Nanobody variants against the bacterial ribosome assembly RNA-binding protein YhbY

YhbY target sequence: MSKAQRAHLRKLANPLKPTVMVGKQGLTEQLMAKIEQELTAHELIKVRLLEYKDQKDALAATMVAESGAALVGIIGHVITLYRPRPAEEG

Starting nanobody (VHH) sequence: EVQLVESGGGLVQPGRSLTLSCAASGSTYDFNVMGWYRQAPGKQRELVAAIDDDNGYYADSVKGRFTISRDNAKNSIYLQMNSLRPEDTALYYCARSERGRGSQKYWGQGTQVTVSS

Modelled complex:
């Protein structure tokens, strides 16, 4: 993902609200399934850390690896992920 | 029908280095994320490093010692492991997330890394 693409995605993400919250139980299988659902539905999503804020880089790495999404950025306690739908046939 | 083949594991002394390779075959050059996981006996499999197009991401326990890289022409990823410790002893797996099918994951068979005096 180019620097320009990442910057564009950050602008698109600004008005979005987090739809996934990481609580005391961490990145459970259920939470990762929710992340998968949100990426499939919206391509660009925000995940808010309610807990484990000192581990945000490690949690973002896990989200990227498990979901196949790209990391757009981390702002404060919010991790922004992007996973485009497959290109149309061809 | 993606196949992943890991190589480069072995027995090394603490403080030494190894490079793991993972070659992917089957489909494709689509946007995807690949990564390395490891599992020691009696422990849960854990993420070591992941890579998207150009950015590497690392578990805290390996930051500064391990570097993940990608060669798209060879459809391969690599893990450079420096300053190895006995705690790095594990079976190392390559994994790939297939974009168009949700979070469908493909796994390699693993390559053993043993760090021992």
């Amino acid at each position: 993902m180019s620097k320009a693409q990442r910057a564009h995605l950050r602008k698109l993400a600004n008005p979005l609200k987090p739809t996934v919250m990481v609580g005391k139980q961490g990145l459970t299988e259920q939470l990762m399934a929710k992340i998968e659902q949100e990426l499939t539905a919206h391509e660009l999503i925000k995940v808010r850390l309610l807990e484990y804020k000192d581990q945000k880089d490690a949690l973002a790495a896990t989200m990227v690896a498990e979901s196949g999404a790209a990391l757009v950025g981390i702002i404060g306690h919010v991790i922004t992920l992007y996973r485009p739908r497959p290109a149309e046939e061809g | 029908e993606v196949q992943l083949v890991e190589s480069g594991g072995g027995l090394v002394q603490p403080g030494r280095s190894l490079t793991l390779s993972c070659a992917a075959s089957g489909s494709t050059y689509d946007f995807n994320v690949m990564g390395w996981y490891r599992q020691a006996p009696g422990k849960q499999r854990e993420l070591v490093a992941a890579i998207d197009d150009d950015n590497g991401y690392y578990a805290d326990s390996v930051k500064g010692r391990f570097t993940i890289s990608r060669d798209n022409a060879k459809n391969s990823i690599y893990l450079q492991m420096n300053s190895l410790r006995p705690e790095d002893t594990a079976l190392y797996y390559c994994a790939r997330s297939e974009r168009g099918r949700g979070s469908q994951k493909y796994w390699g068979q693993g390559t053993q890394v043993t760090v021992s005096s």

The site centred on a YhbY helix carrying A61, V64, A65 and E66, with strand residues A70 and L71 and the stretch around P84 nearby. Residues are numbered sequentially along each chain, not by an antibody scheme. The binder's framework met the helix through Y37 and L47, while CDR1 contributed F31 and V33, CDR2 A50, D53 and Y57, and CDR3 S97, R99 and K105. All structures and outcomes here came from prediction, and none was measured in a lab. Every mutation was in the binder, and each trial was made on the running best and compared with it.

Trial 1 was Y57W, in CDR2, where the tyrosine lay against target A61, V64 and L71. Predicted affinity was much lower. No reliable binding pose emerged, possibly because the larger indole ring did not fit this nonpolar patch.

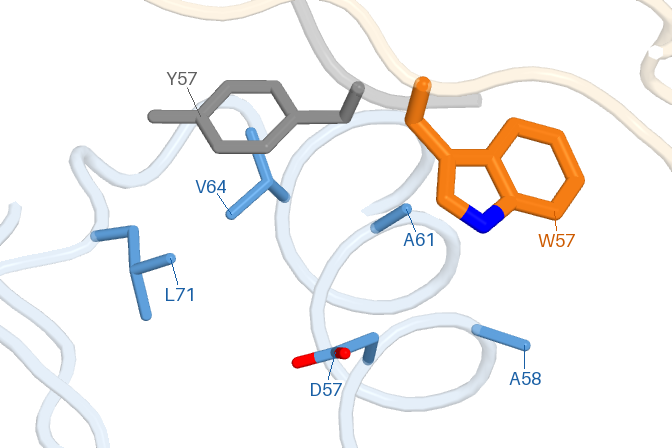
Binder Y57W near target A61, V64 and L71, with the old side chain in gray, the new one in orange and target residues in blue. Throughout, dashed lines are the polar contacts of just the one model drawn; the description keeps to bonds found in a majority of the models.

Trial 2, Y57L, replaced the same tyrosine over target A61, V64 and L71. The modelled interaction got much stronger, and this became the running best. Leucine kept all three contacts, and binder D52 gained contact with target A70 and a hydrogen bond to the L71 backbone, although binder R99 left target P84. A smaller aliphatic side chain probably let CDR2 settle closer to the strand.

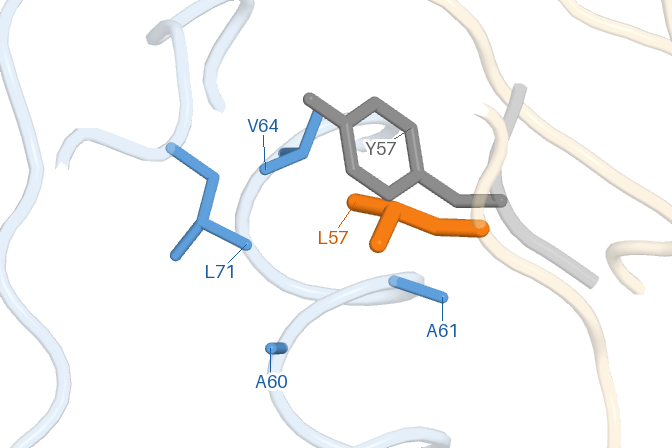
Binder Y57L with target A60, A61, V64 and L71.

Trial 3, F31Y, added a hydroxyl to the CDR1 ring that rested on target A70, Y82, R83 and P84. The calculation disfavored it. Tyrosine retained only P84, while binder K105 picked up target E66. The polar hydroxyl may have been hard to accommodate, displacing the ring.

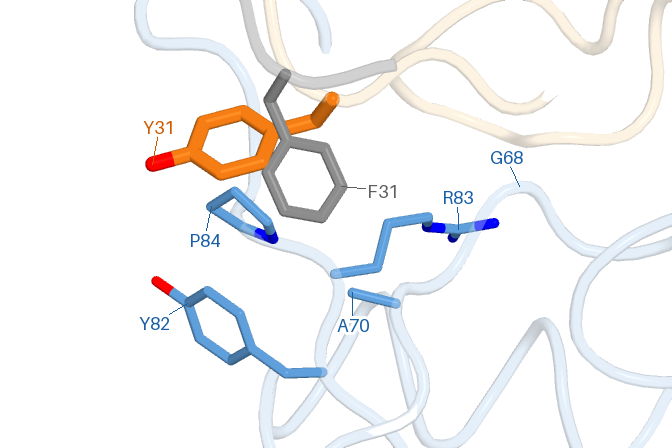
Binder F31Y beside target A70, Y82, R83 and P84.

In trial 4, V33G removed the CDR1 side chain that touched target V64 and G68. This was predicted to destabilize the complex greatly. Glycine only grazed that surface, and binder F31 lost target Y82, R83 and P84, though binder D53 gained a salt bridge to target R6. Valine likely both filled space at the helix end and steadied its own loop.

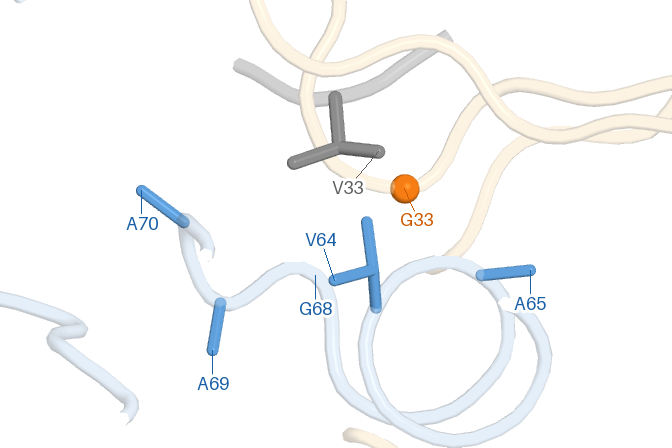
Binder V33G facing target V64, A65 and G68.

Trial 5 combined two CDR1 mutations, Y29H/V33Q. Y29 had no consistent target contact, whereas V33 sat on target V64 and G68. The predicted effect was strongly negative, and the binder could not be placed with confidence. A longer, polar glutamine in valine's snug position is a plausible cause, but Y29H was not tested apart.

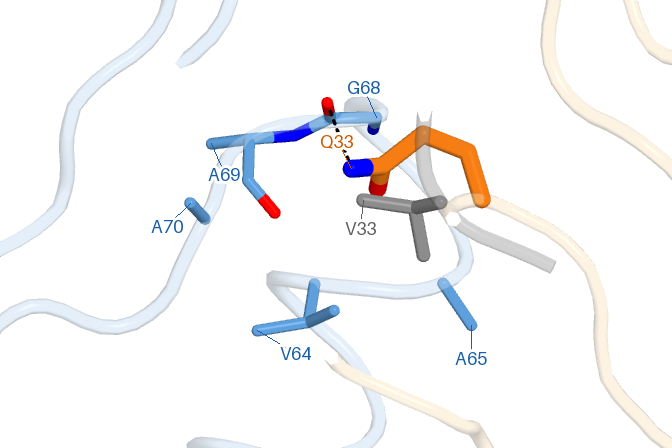
Binder V33Q near target V64, A65 and G68.

Trial 6 was V33K/S97H, changing the valine on target V64 and G68 and a CDR3 serine that now only brushed target A65 and G68. The pair was heavily disfavored by the calculation, with no dependable pose. Burying a lysine charge or crowding the helix end with histidine could each have contributed.

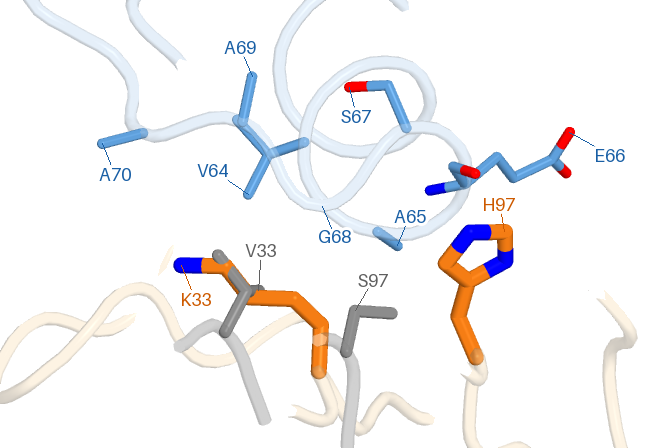
Binder V33K/S97H along target residues V64 to A70.

Trial 7, F31Y/L57P, altered the ring on target A70, Y82, R83 and P84 and the leucine on target A61, V64 and L71. Predicted affinity was far lower, and the binding geometry was uncertain. F31Y alone had cost less, suggesting that proline added to the damage, perhaps by restricting the CDR2 backbone and removing leucine's packing.

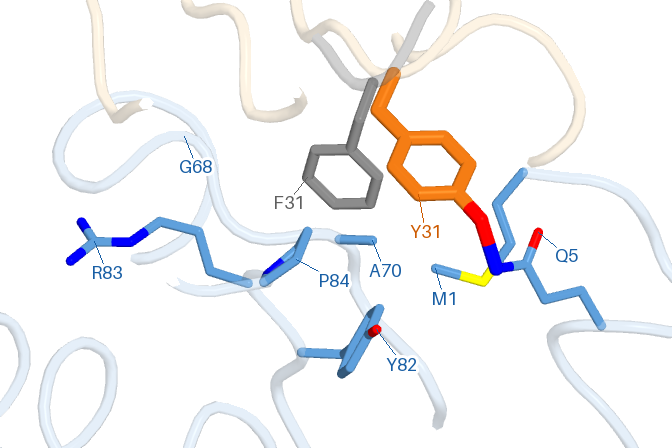
Binder F31Y among target M1, A70, Y82, R83 and P84.

Trial 8 was D52N/G100N. In CDR2, D52 made a salt bridge with target R6, touched A70 and hydrogen-bonded to the L71 backbone; in CDR3, G100 lightly touched target P86. The modelled interaction became much weaker. N52 kept only A70, and N100 remained marginal at P86. Losing the negative charge would explain the missing salt bridge, although replacing the flexible glycine may also have mattered.

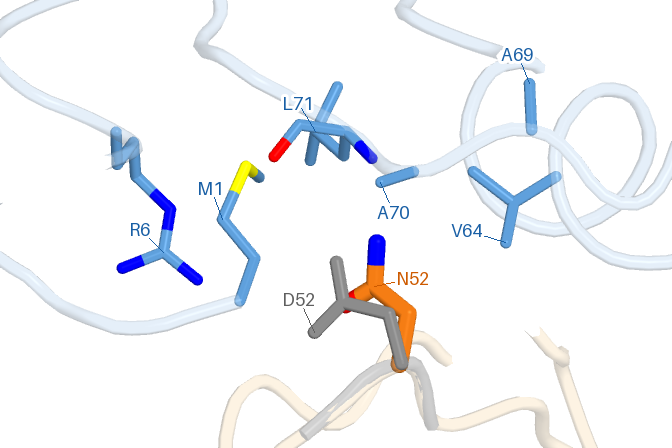
Binder D52N with target R6, A70 and L71.

Trial 9, R99I, changed a CDR3 arginine that leaned on target P86. Predicted affinity was higher, and R99I joined Y57L in the running best. Isoleucine contacted target R83 and P84 as well as P86. A compact nonpolar group probably suited the prolines and the hydrocarbon part of R83 better than another positive charge did.

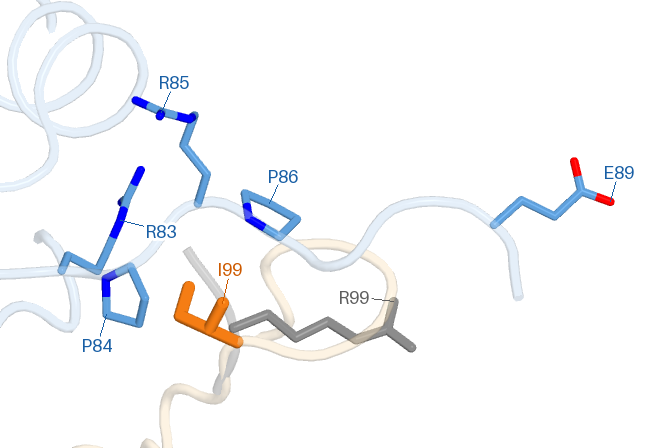
Binder R99I beside target R83, P84, R85 and P86.

Trial 10 was F31D, at the phenylalanine contacting target A70, Y82, R83 and P84. Its predicted effect was large and negative. Aspartate traded all that packing for a hydrogen bond to the target M1 backbone. Binder I99 reached target A70, but binder V33, A50 and D54 lost contacts with target G68, A65 and R6, respectively. The ring seemed to help seat much of the interface.

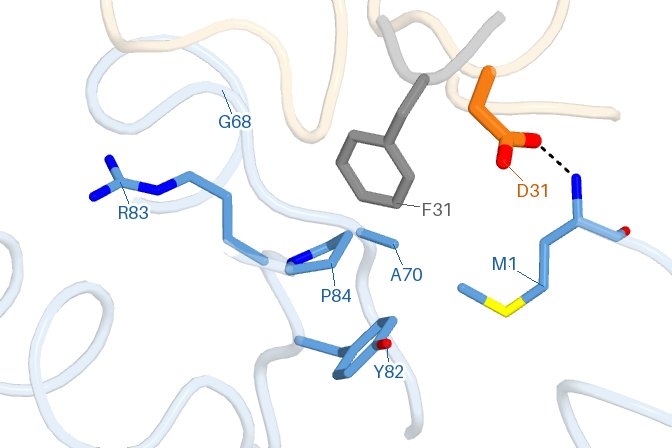
Binder F31D near target M1, A70, Y82, R83 and P84.

In trial 11, D52I replaced the aspartate that engaged target R6, A70 and the L71 backbone. The calculation strongly disfavored it and gave no trustworthy pose. Isoleucine's side chain can form neither a salt bridge nor a hydrogen bond, so it probably left those polar target groups without a partner.

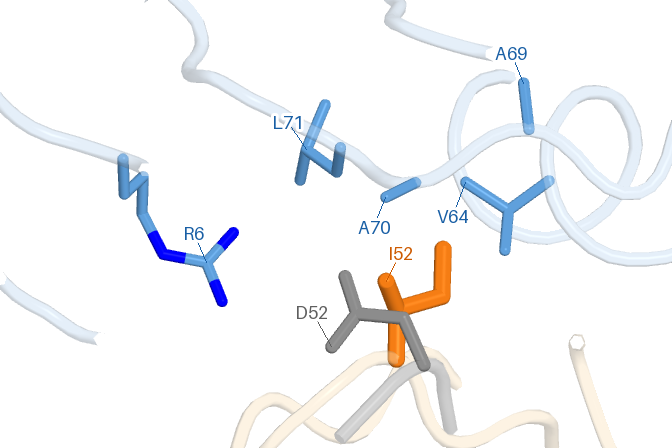
Binder D52I, laid onto the earlier design's pose, with target R6, A70 and L71.

Trial 12 was N55Q/S103F. Both residues made only glancing contacts, N55 in CDR2 with target R6 and L71, and S103 in CDR3 with target R83 and P86. Predicted affinity was essentially unchanged, and neither mutation was kept. Binder Q55 gained a hydrogen bond to the target L71 backbone as binder D52 lost its own, and F103 met target S67. Exchanging one bond for another may have brought little net benefit.

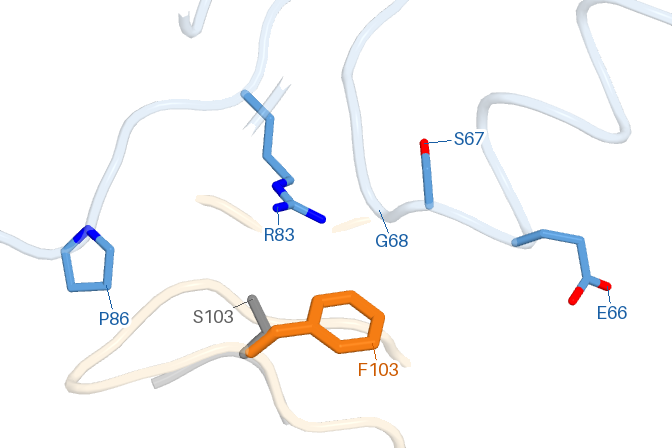
Binder S103F with target E66, S67, R83 and P86.

Trial 13, D52E/S103P, changed the aspartate on target R6, A70 and L71 and the serine skimming target R83 and P86. The pair was predicted to stabilize the complex, and both entered the running best. E52 kept the R6 salt bridge and A70 contact, and hydrogen-bonded to the target backbone at M1 instead of L71. Binder D54 lost its salt bridge to R6, and P103 only grazed target E36 and R83. Glutamate's reach or proline's stiffening of CDR3 could have helped; the trial did not separate them.

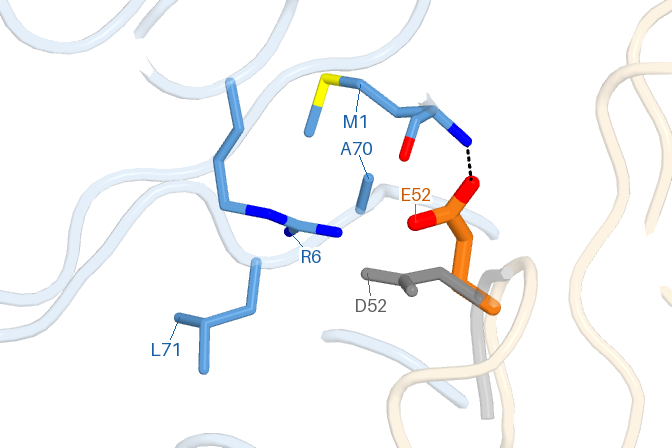
Binder D52E with target M1, R6, A70 and L71.

Trial 14, I99R, restored arginine where isoleucine now touched target R83 and P86. The modelled interaction got weaker. Arginine found no stable contact, binder Y37 lost its packing against target E66, and binder G100 and K105 lost hydrogen bonds to the target backbone at A87 and A65. As in trial 9, a positive charge appeared ill suited to this arginine-bearing stretch.

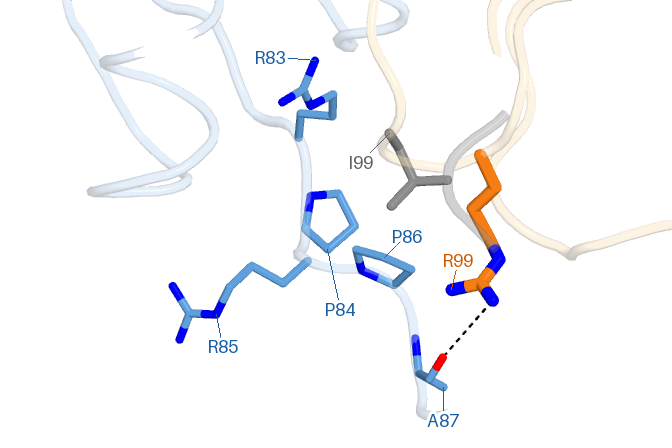
Binder I99R along target residues R83 to A87.

Trial 15 was L57I/R101N. L57 covered target A61, V64 and L71, while R101 in CDR3 scarcely reached target P86 and A87. Predicted affinity was lower. I57 contacted target A60 and A61 but not V64 or L71, N101 had no lasting contact, and the bond from binder G100 to target A87 disappeared. Isoleucine branches closer to the backbone and may have fitted less well, though R101N could share responsibility.

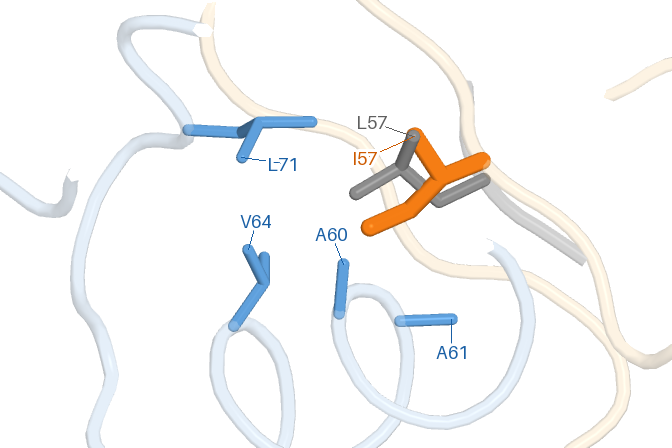
Binder L57I over target A60, A61, V64 and L71.

Trial 16, I99V, shortened the side chain lying on target R83 and P86. The predicted effect was neutral, and the running best kept isoleucine. Valine held both contacts, suggesting that the extra carbon mattered little.

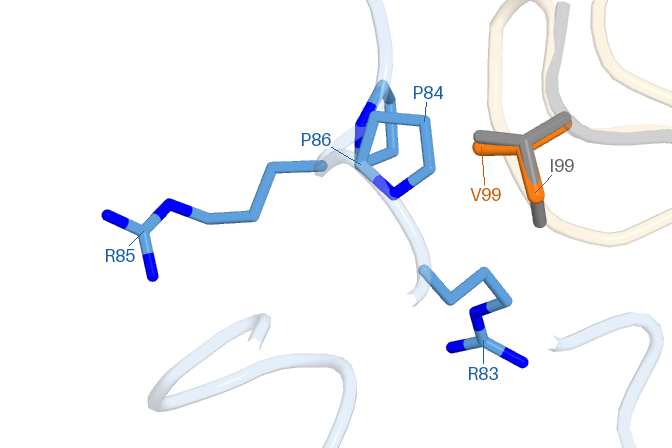
Binder I99V beside target R83, P84, R85 and P86.

Trial 17 was F31V/L57Y, replacing the phenylalanine on target A70, Y82, R83 and P84 and the leucine on target A61, V64 and L71. Together they were predicted to destabilize the complex severely. V31 made no persistent contact, while Y57 kept leucine's partners. Binder D53 bonded to the target M1 backbone and binder P103 met target E36, but G100 lost target A87. Valine was probably too short, and trial 2 had already favored leucine over tyrosine, so both mutations likely contributed.

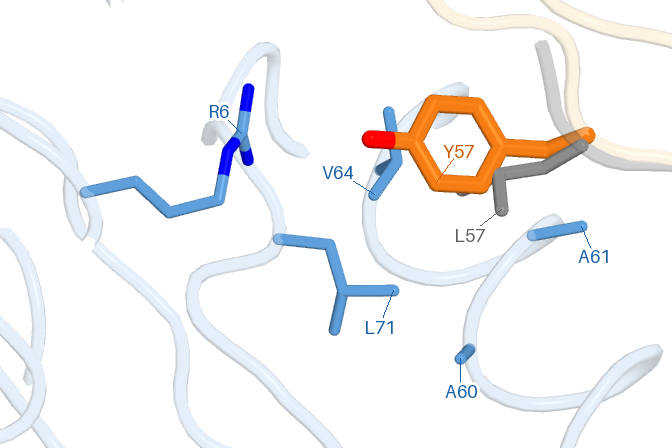
Binder L57Y near target A61, V64 and L71.

Trial 18, G100I, added a side chain to the CDR3 glycine whose backbone hydrogen-bonded to that of target A87. The modelled interaction was far weaker. I100 lost the bond and merely brushed target P86 and A87, while binder I99 shifted from target P86 to P84. The loop may have needed a conformation that a bulky, branched residue could not easily adopt.

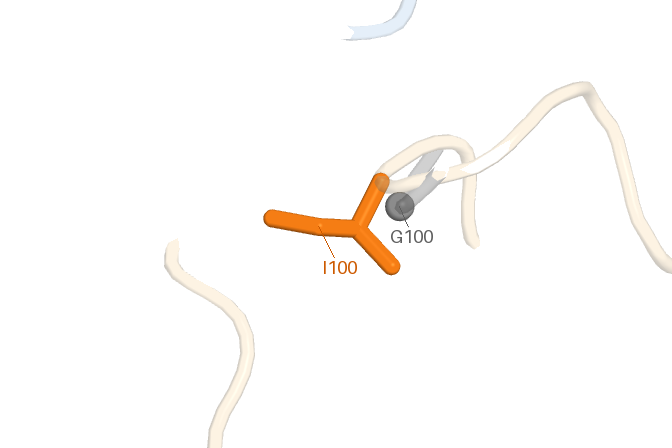
Binder G100I, with no target residue close enough to be drawn.

The best design overall came from trial 13 and carried D52E/Y57L/R99I/S103P. Its predicted affinity was much higher than that of the start, and its interface was modelled with confidence.

Final nanobody sequence: EVQLVESGGGLVQPGRSLTLSCAASGSTYDFNVMGWYRQAPGKQRELVAAIEDDNGLYADSVKGRFTISRDNAKNSIYLQMNSLRPEDTALYYCARSEIGRGPQKYWGQGTQVTVSS

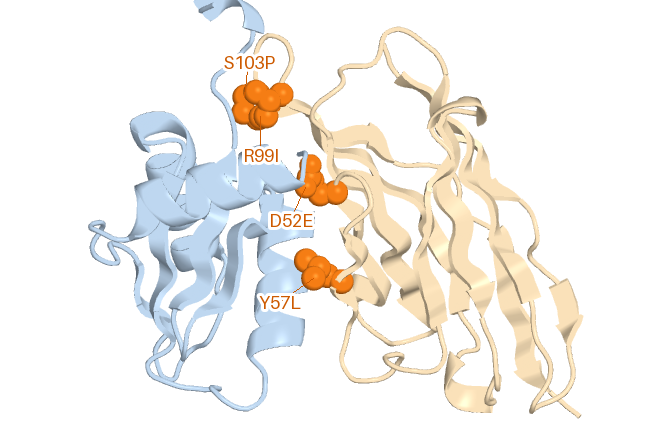
The whole final complex, with the target in pale blue, the binder in pale orange and side chains that differ from the start as orange spheres.

The predictions favored a closely fitted nonpolar core on the binder: phenylalanine at 31 against target A70 and Y82 to P84, valine at 33 against target V64 and G68, and leucine at 57 across target A61, V64 and L71. At binder position 99, isoleucine and valine served about equally against target R83 and P86.

Around that core, they favored an acidic residue at binder position 52 to pair with target R6, best as glutamate together with proline at 103, and glycine at 100 for a backbone hydrogen bond to target A87. Untested positions completed the modelled interface: binder Y37 and K105 engaged target E66, binder L47 and A50 covered target A65, and binder K63 formed a salt bridge with target D57.

The calculation argued against aromatic rings at binder position 57, a hydroxyl or negative charge at 31, glycine at 33, a nonpolar replacement at 52, arginine at 99 and bulk at 100. Long polar residues at 33, valine at 31, asparagine at 52, and proline or isoleucine at 57 also looked worth avoiding, though each was tried only alongside another mutation.